# Tuning a minibinder against an archaeal PqqD family protein

The surface this binder covers is a patch of helical side chains, many of them hydrophobic, bordered on one side by serines and on the other by strands carrying positive charges. It belongs to a PqqD family protein from Archaea, and the 91-residue minibinder meets it mainly with helices 3 and 4.

Target sequence: MELEKLYKKGNVARAEDGSLLLVNDDKVAYSVNEVVIMIWDVCNGISFKELVNVIASSSGEDTAQLKPALEGLINEMVEAKLIEIR

Starting binder: NNKKINVNLKINSEEVKELFEAIKKNDKEKIKELVEKFAKSDPVNKLILYFIFYNFKKKFLEEGEYEIAEEVEKIILELIEEIIEERQKQQ

All structures here are computer models, and every effect on binding is predicted from them rather than measured.

At the start, binder helix 3 lies across target Val35, Met38, Ile39, Val42 and the stretch from Val54 to Ser59. Helix 4 runs from target Glu34 and Met38 toward Arg14, Val12 and Lys8. Each variant edits the binder and is compared with the parent sequence, the best design so far. Its edits are carried forward only if predicted binding improves.

## The periphery and the patch around target Met38

The first variant changes isoleucine 5 to glutamine in a loop and valine 72 to alanine in helix 4. Neither original residue has a steady contact with the target. Predicted binding is much stronger, and this becomes the parent sequence. The new residues make no steady contact either, but the binder shifts its pose. The contacts do not explain the gain.

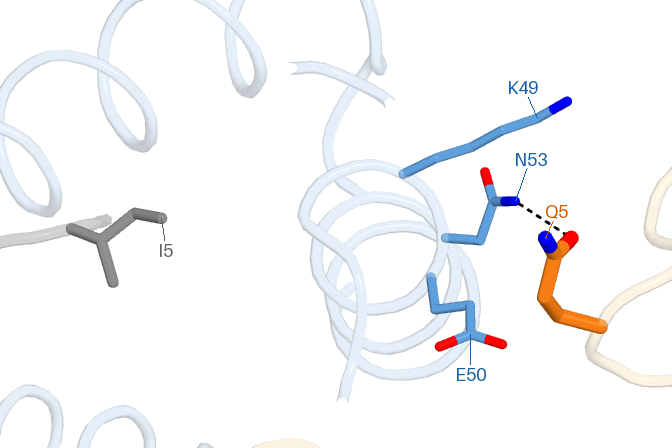
Isoleucine 5 to glutamine near target Lys49, Glu50 and Asn53, with the old binder laid onto the new pose and, as in all close-ups, the old side chain gray, the new one orange and target residues blue. Only one of the repeated predictions is pictured each time, with dashes for its possible hydrogen bonds; only those that persist from model to model count as bonds in the text.

Next come tyrosine 50 to phenylalanine, tyrosine 54 to arginine and isoleucine 80 to valine. Tyr50 rests on target Val35 and Met38, Tyr54 has no lasting contact, and Ile80 meets target Leu20, Glu34, Ile37 and Met38. Predicted affinity rises, so all three edits are kept. Phe50 adds target Glu34, Arg54 grazes target Val35, and Val80 gives up only target Ile37. A ring without a hydroxyl may suit this greasy patch, though no edit can be credited alone.

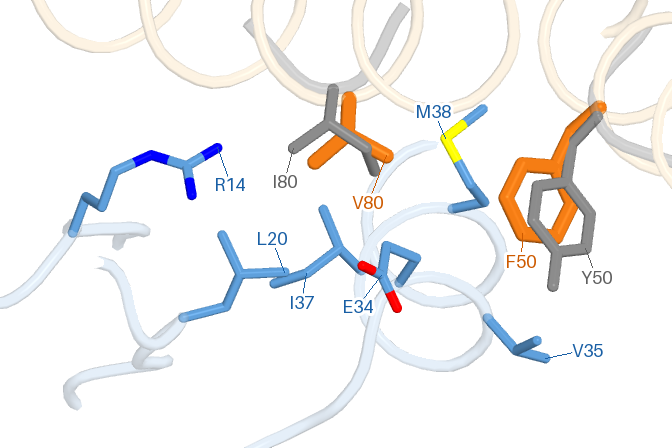
Isoleucine 80 to valine and tyrosine 50 to phenylalanine, with target Arg14, Leu20, Glu34, Val35, Ile37 and Met38.

Within helix 4, a variant combines leucine 77 to lysine, leucine 79 to valine and valine 80 to asparagine. Leu77 leans on target Glu34, Leu79 brushes target Met38, and Val80 touches both, plus target Leu20. Computed binding goes down sharply, and the model cannot place the binder reliably. One plausible cause is the cost of burying a polar amide at position 80.

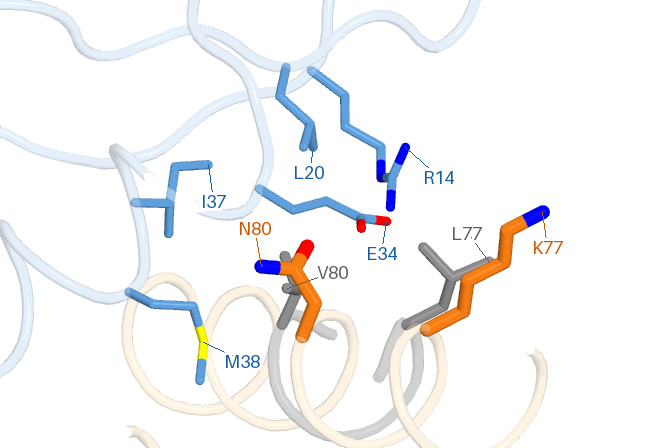
Valine 80 to asparagine and leucine 77 to lysine, with target Arg14, Leu20, Glu34, Ile37 and Met38.

## Helix 4 and the target's strands

Glutamate 81 to aspartate and isoleucine 83 to valine shorten two side chains. Glu81 forms a salt bridge with target Arg14, while Ile83 sits against target Ile37, Met38 and Asp41. Predicted binding is essentially unchanged, so the parent sequence stays. Asp81 preserves the bridge and Val83 loses only target Ile37, suggesting that both positions tolerate trimming.

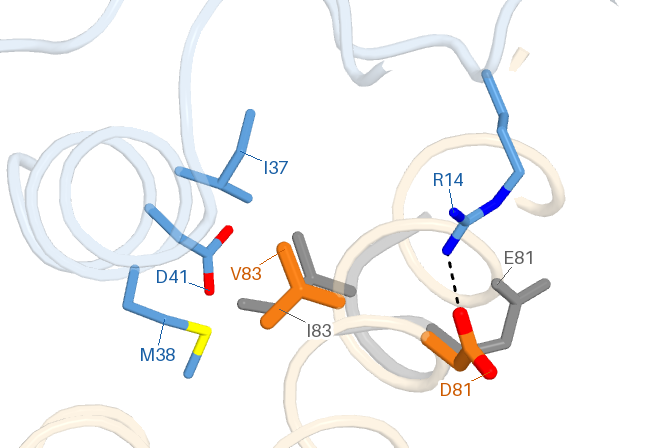
Isoleucine 83 to valine and glutamate 81 to aspartate, with target Arg14, Ile37, Met38 and Asp41.

Another pair is leucine 79 to phenylalanine, at the fringe of target Met38, and isoleucine 84 to glycine, where the old side chain covers target Val12 and Arg14. The predicted effect is negative. Phe79 makes fuller contact with target Met38, but Gly84 holds nothing steadily. Glycine removes a hydrophobic contact and tends to loosen helices, either of which could account for the loss.

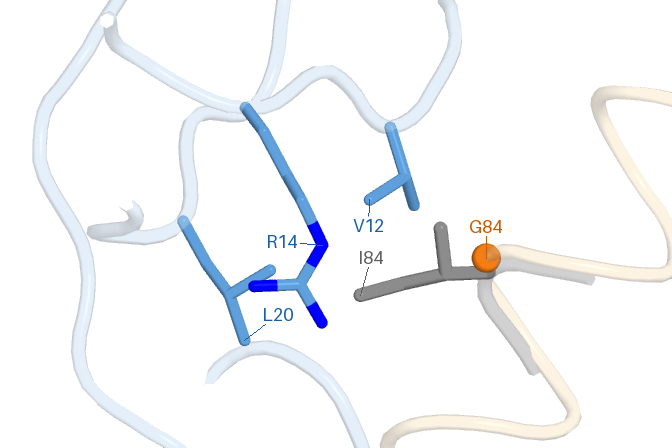
Isoleucine 84 to glycine, with target Val12, Arg14 and Leu20.

The following variant carries asparagine 12 to serine, valine 44 to isoleucine, isoleucine 83 to valine and arginine 87 to tryptophan. Asn12 has no regular partner, Val44 touches target Val42 and Val54, and Ile83 lies by target Met38. Arg87 hydrogen-bonds to target Asn11 and the Gly10 backbone, close to the like charge of target Lys8. Computed binding holds about level. Ile44 retains target Val54, and Trp87 spreads over target Lys8, Asn11, Val12 and Trp40. Added packing and relief from repulsion may offset the lost hydrogen bonds.

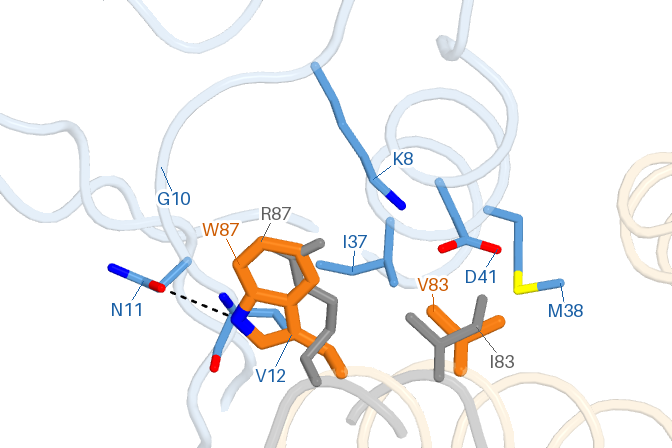
Arginine 87 to tryptophan and isoleucine 83 to valine, with target Lys8, Gly10, Asn11, Val12, Ile37, Met38 and Asp41.

Now phenylalanine 51 to leucine joins leucine 77 to arginine, leucine 79 to tryptophan and arginine 87 to glutamine. Phe51 covers target Ile55, Ser58 and Ser59, the leucines border target Glu34 and Met38, and Arg87 lies along target Asn11 and Val12. Predicted affinity falls steeply. Gln87 hydrogen-bonds to the backbone of target Val12, but Leu51 misses target Ser59, and neither Arg77 nor Trp79 finds a steady partner. Thinner packing on both helices probably outweighs the new bond.

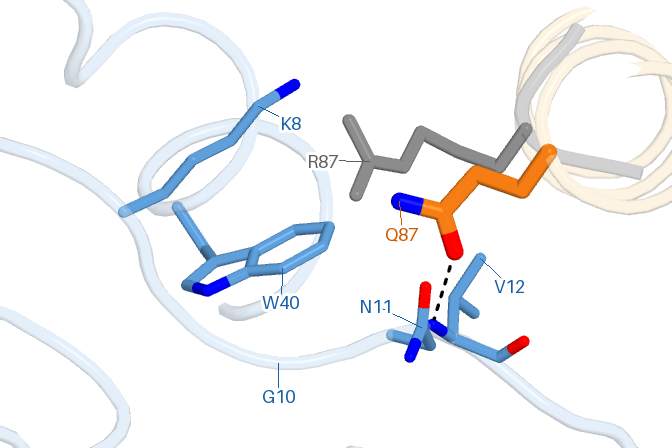
Arginine 87 to glutamine, with target Lys8, Gly10, Asn11, Val12 and Trp40.

Isoleucine 83 to asparagine and arginine 87 to asparagine put amides where one residue met target Ile37, Met38 and Asp41 and the other sat near target Lys8. The predicted effect is neutral. Both asparagines hydrogen-bond to target Asp41, and Asn87 also bonds to target Lys8. This charged rim seems to accept small polar groups that find partners.

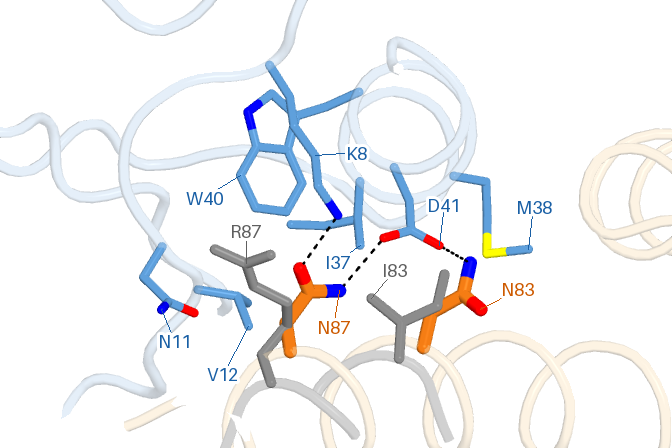
Arginine 87 and isoleucine 83 to asparagine, with target Lys8, Asn11, Val12, Ile37, Met38, Trp40 and Asp41.

## The target's serines and central helix

Phenylalanine 51 to methionine arrives with arginine 54 to phenylalanine and leucine 77 to glutamine. The old residues touch, respectively, target Ile55 and the serines, the edge of target Val35, and target Glu34. Predicted binding is weaker. Gln77 hydrogen-bonds to target Arg14 and Glu34, but Phe54 has no steady contact and Met51 keeps only target Ser58. A flexible chain appears to be a poor substitute for the flat ring at position 51.

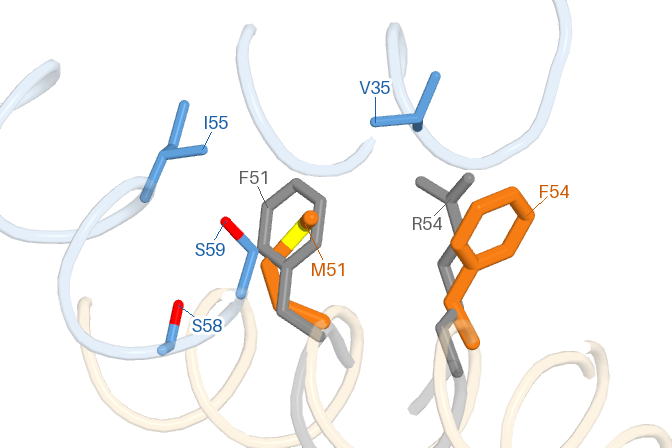
Phenylalanine 51 to methionine and arginine 54 to phenylalanine, with target Val35, Ile55, Ser58 and Ser59.

The next edits are lysine 46 to methionine, phenylalanine 51 to glutamine, asparagine 55 to glutamine and glutamine 91 to tryptophan. Lys46 and Gln91 only skim target Met38 and Asn11. Phe51 rests on target Ile55 and the serines, and Asn55 hydrogen-bonds to the backbone of target Ser58 and Ser59. Computed binding goes a long way down. Gln51 retains only target Ser58, Gln55 bonds only to target Ser59, and binder Leu47 loses target Met38 and Ile39. A looser grip by helix 3 is the likely cause.

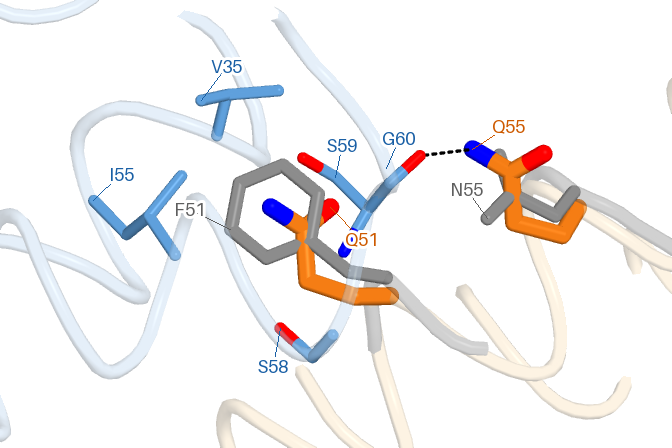
Phenylalanine 51 and asparagine 55 to glutamine, with target Val35, Ile55, Ser58, Ser59 and Gly60.

Leucine 9 to glutamate and isoleucine 52 to valine alter residues that graze target Ser57 and Ser58. With them comes isoleucine 83 to tyrosine, beside target Ile37, Met38 and Asp41. Predicted affinity falls. Tyr83 hydrogen-bonds to target Asp41 and Val52 settles against target Ser58, yet Glu9 has no steady partner and binder Asn55 loses its bonds to the target backbone. The bulky ring may nudge the binder out of position.

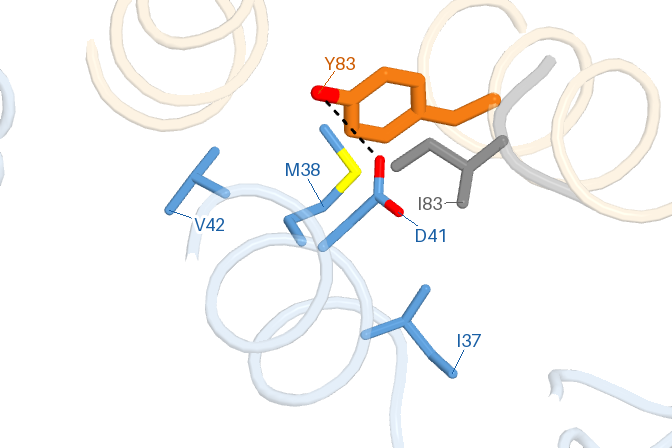
Isoleucine 83 to tyrosine, with target Ile37, Met38, Asp41 and Val42.

Lysine 46 to glutamate, isoleucine 52 to threonine and valine 80 to serine are tested together. Lys46 and Ile52 have slight contact with target Met38 and Ser58, while Val80 nestles among target Leu20, Glu34 and Met38. The predicted effect is strongly negative, with no dependable bound arrangement. As with asparagine, a polar residue at position 80 is a suspect, although the other edits could contribute.

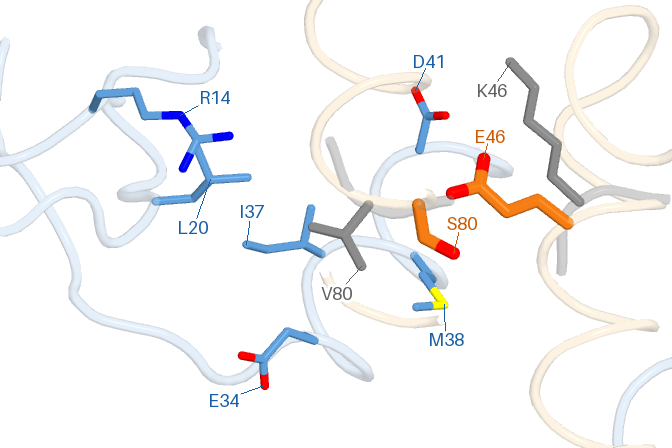
Valine 80 to serine and lysine 46 to glutamate, with target Arg14, Leu20, Glu34, Ile37, Met38 and Asp41.

## From target Lys8 across to Ser59

This variant makes valine 7 to proline, isoleucine 48 to valine, isoleucine 83 to valine and arginine 87 to glutamate. Val7 brushes target Asn53, Ile48 meets target Val54 and Ser58, Ile83 lies by target Met38, and Arg87 neighbors target Lys8. Computed binding goes up, and all four edits enter the parent sequence. Pro7 has no steady contact, and each new valine sheds a partner. Glu87 forms a salt bridge with target Lys8 and touches target Val12 and Trp40. Turning repulsion into attraction is the likeliest benefit, despite the nearby target Asp41, but no variant isolates it.

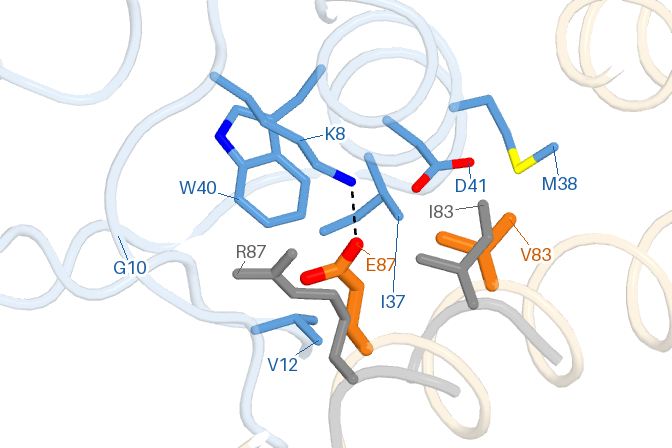
Arginine 87 to glutamate and isoleucine 83 to valine, with target Lys8, Gly10, Val12, Ile37, Met38, Trp40 and Asp41.

Phenylalanine 50 to leucine and isoleucine 84 to glutamate follow. Phe50 covers target Glu34, Val35 and Met38, and Ile84 now rests on target Val12. Predicted binding is far weaker. Leu50 keeps the same partners, while Glu84 leaves target Val12 for a salt bridge with Arg14, and the pose shifts. The bridge apparently cannot make up for the lost hydrophobic fit.

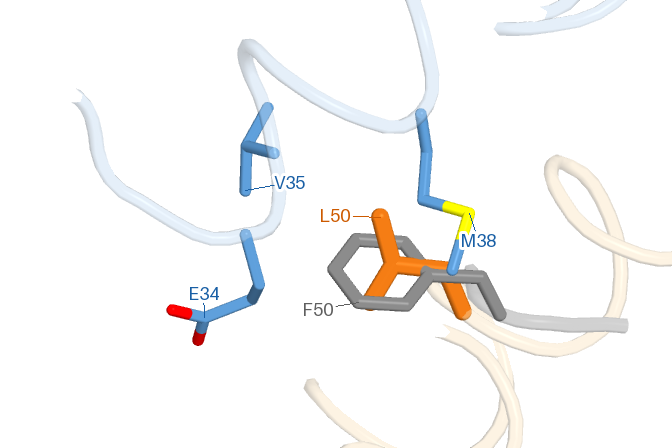
Phenylalanine 50 to leucine, with target Glu34, Val35 and Met38.

Then come asparagine 8 to histidine, leucine 47 to tryptophan and isoleucine 84 to alanine. Asn8 has no steady contact, Leu47 fits among target Met38, Ile39 and Val42, and Ile84 touches target Val12. Predicted affinity falls heavily, and the binder's placement becomes uncertain. Tryptophan is probably too large for the leucine's site, and alanine may be too short to reach target Val12.

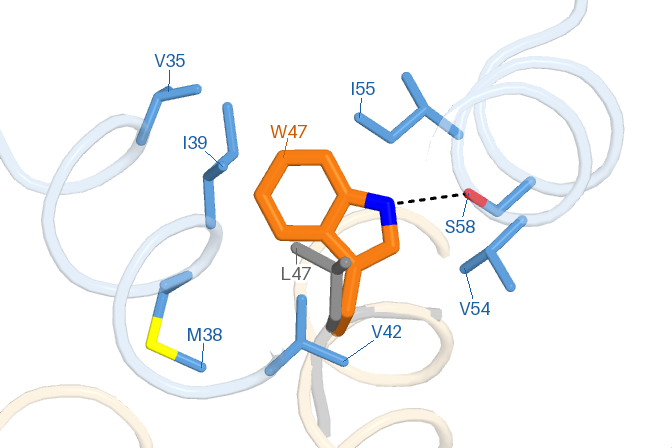
Leucine 47 to tryptophan, with target Val35, Met38, Ile39, Val42, Val54, Ile55 and Ser58.

Toward the binder's tail, the edits are valine 83 to phenylalanine, isoleucine 84 to methionine, glutamate 87 to lysine and glutamine 91 to glutamate. The old residues respectively meet target Met38 and Asp41, cover Val12, pair with Lys8 and skim Asn11. Computed binding goes down markedly. Phe83 and Met84 reach more of the target, and Lys87 pairs with target Asp41 but brings positive charge back beside target Lys8. Binder Asn55 also loses hold of the target serines, so extra bulk here may lever the opposite end away.

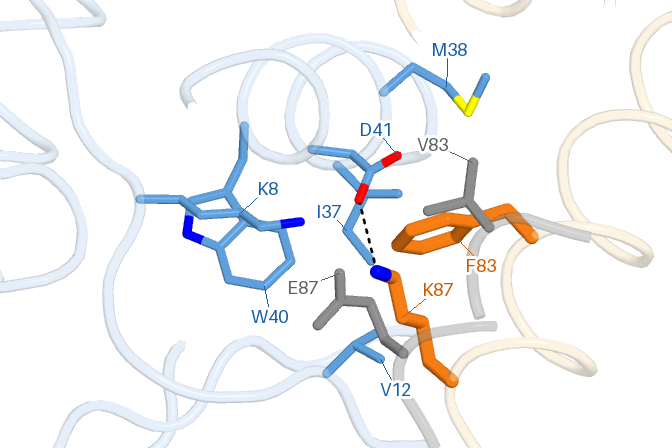
Glutamate 87 to lysine and valine 83 to phenylalanine, with target Lys8, Val12, Ile37, Met38, Trp40 and Asp41.

On helix 3, phenylalanine 50 to methionine accompanies phenylalanine 51 to tryptophan and arginine 54 to tyrosine. The phenylalanines span target Glu34, Val35, Met38, Ile55 and the serines, while Arg54 grazes target Val35. The predicted effect is large and negative. Trp51 adds target Val35, but Met50 loses target Glu34 and Tyr54 has no steady partner. The contacts explain little here, though the phenylalanines may simply fit more closely.

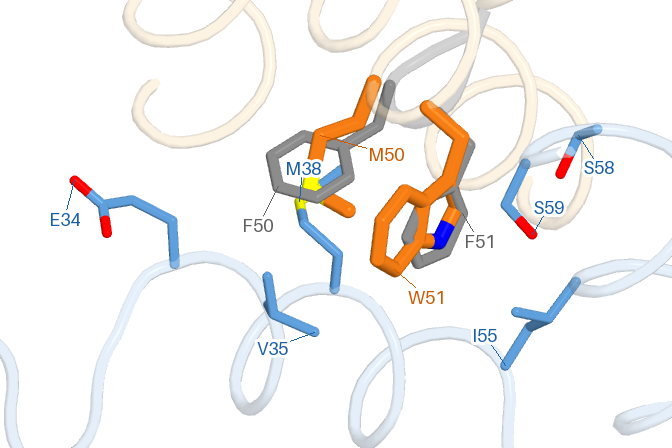
Phenylalanine 51 to tryptophan and phenylalanine 50 to methionine, with target Glu34, Val35, Met38, Ile55, Ser58 and Ser59.

## The interface as a whole

The best design carries Gln5, Pro7, Val48, Phe50, Arg54, Ala72, Val80, Val83 and Glu87. Its predicted binding is much stronger than the starting binder's, and its interface is modelled with confidence.

Final binder: NNKKQNPNLKINSEEVKELFEAIKKNDKEKIKELVEKFAKSDPVNKLVLFFIFRNFKKKFLEEGEYEIAEEAEKIILELVEEVIEEEQKQQ

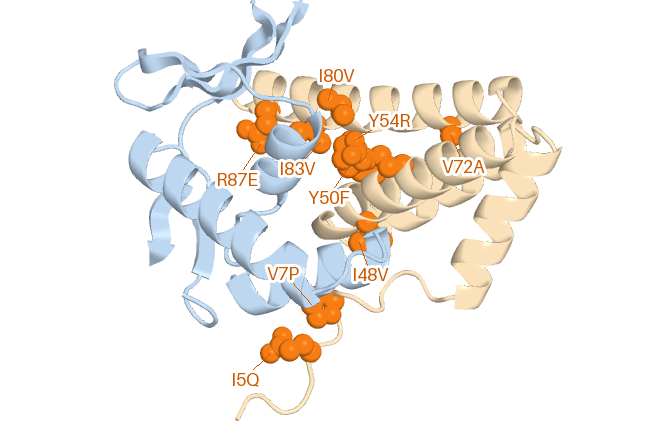
The whole final complex, with the target pale blue, the binder pale orange and side chains that differ from the start as orange spheres.

Because edits came in groups, preferences at single positions are inferences. On helix 3, the predictions favor leucine at 47 against target Met38, Ile39 and Val42, phenylalanine at 50 over target Val35 and Met38, and phenylalanine at 51 over target Ile55 and the serines. Asn55 adds hydrogen bonds to the backbone of those serines.

On helix 4, they favor a branched hydrophobic residue at 80 against target Met38, a compact side chain at 83 and isoleucine at 84 over target Val12. Acidic residues at 81 and 87 complement target Arg14 and Lys8.

The predictions argue against polar residues at 80, large rings at 47 or 83, and replacing Phe50, Phe51 or Ile84. New hydrogen bonds and salt bridges look worthwhile only when the hydrophobic fit survives them.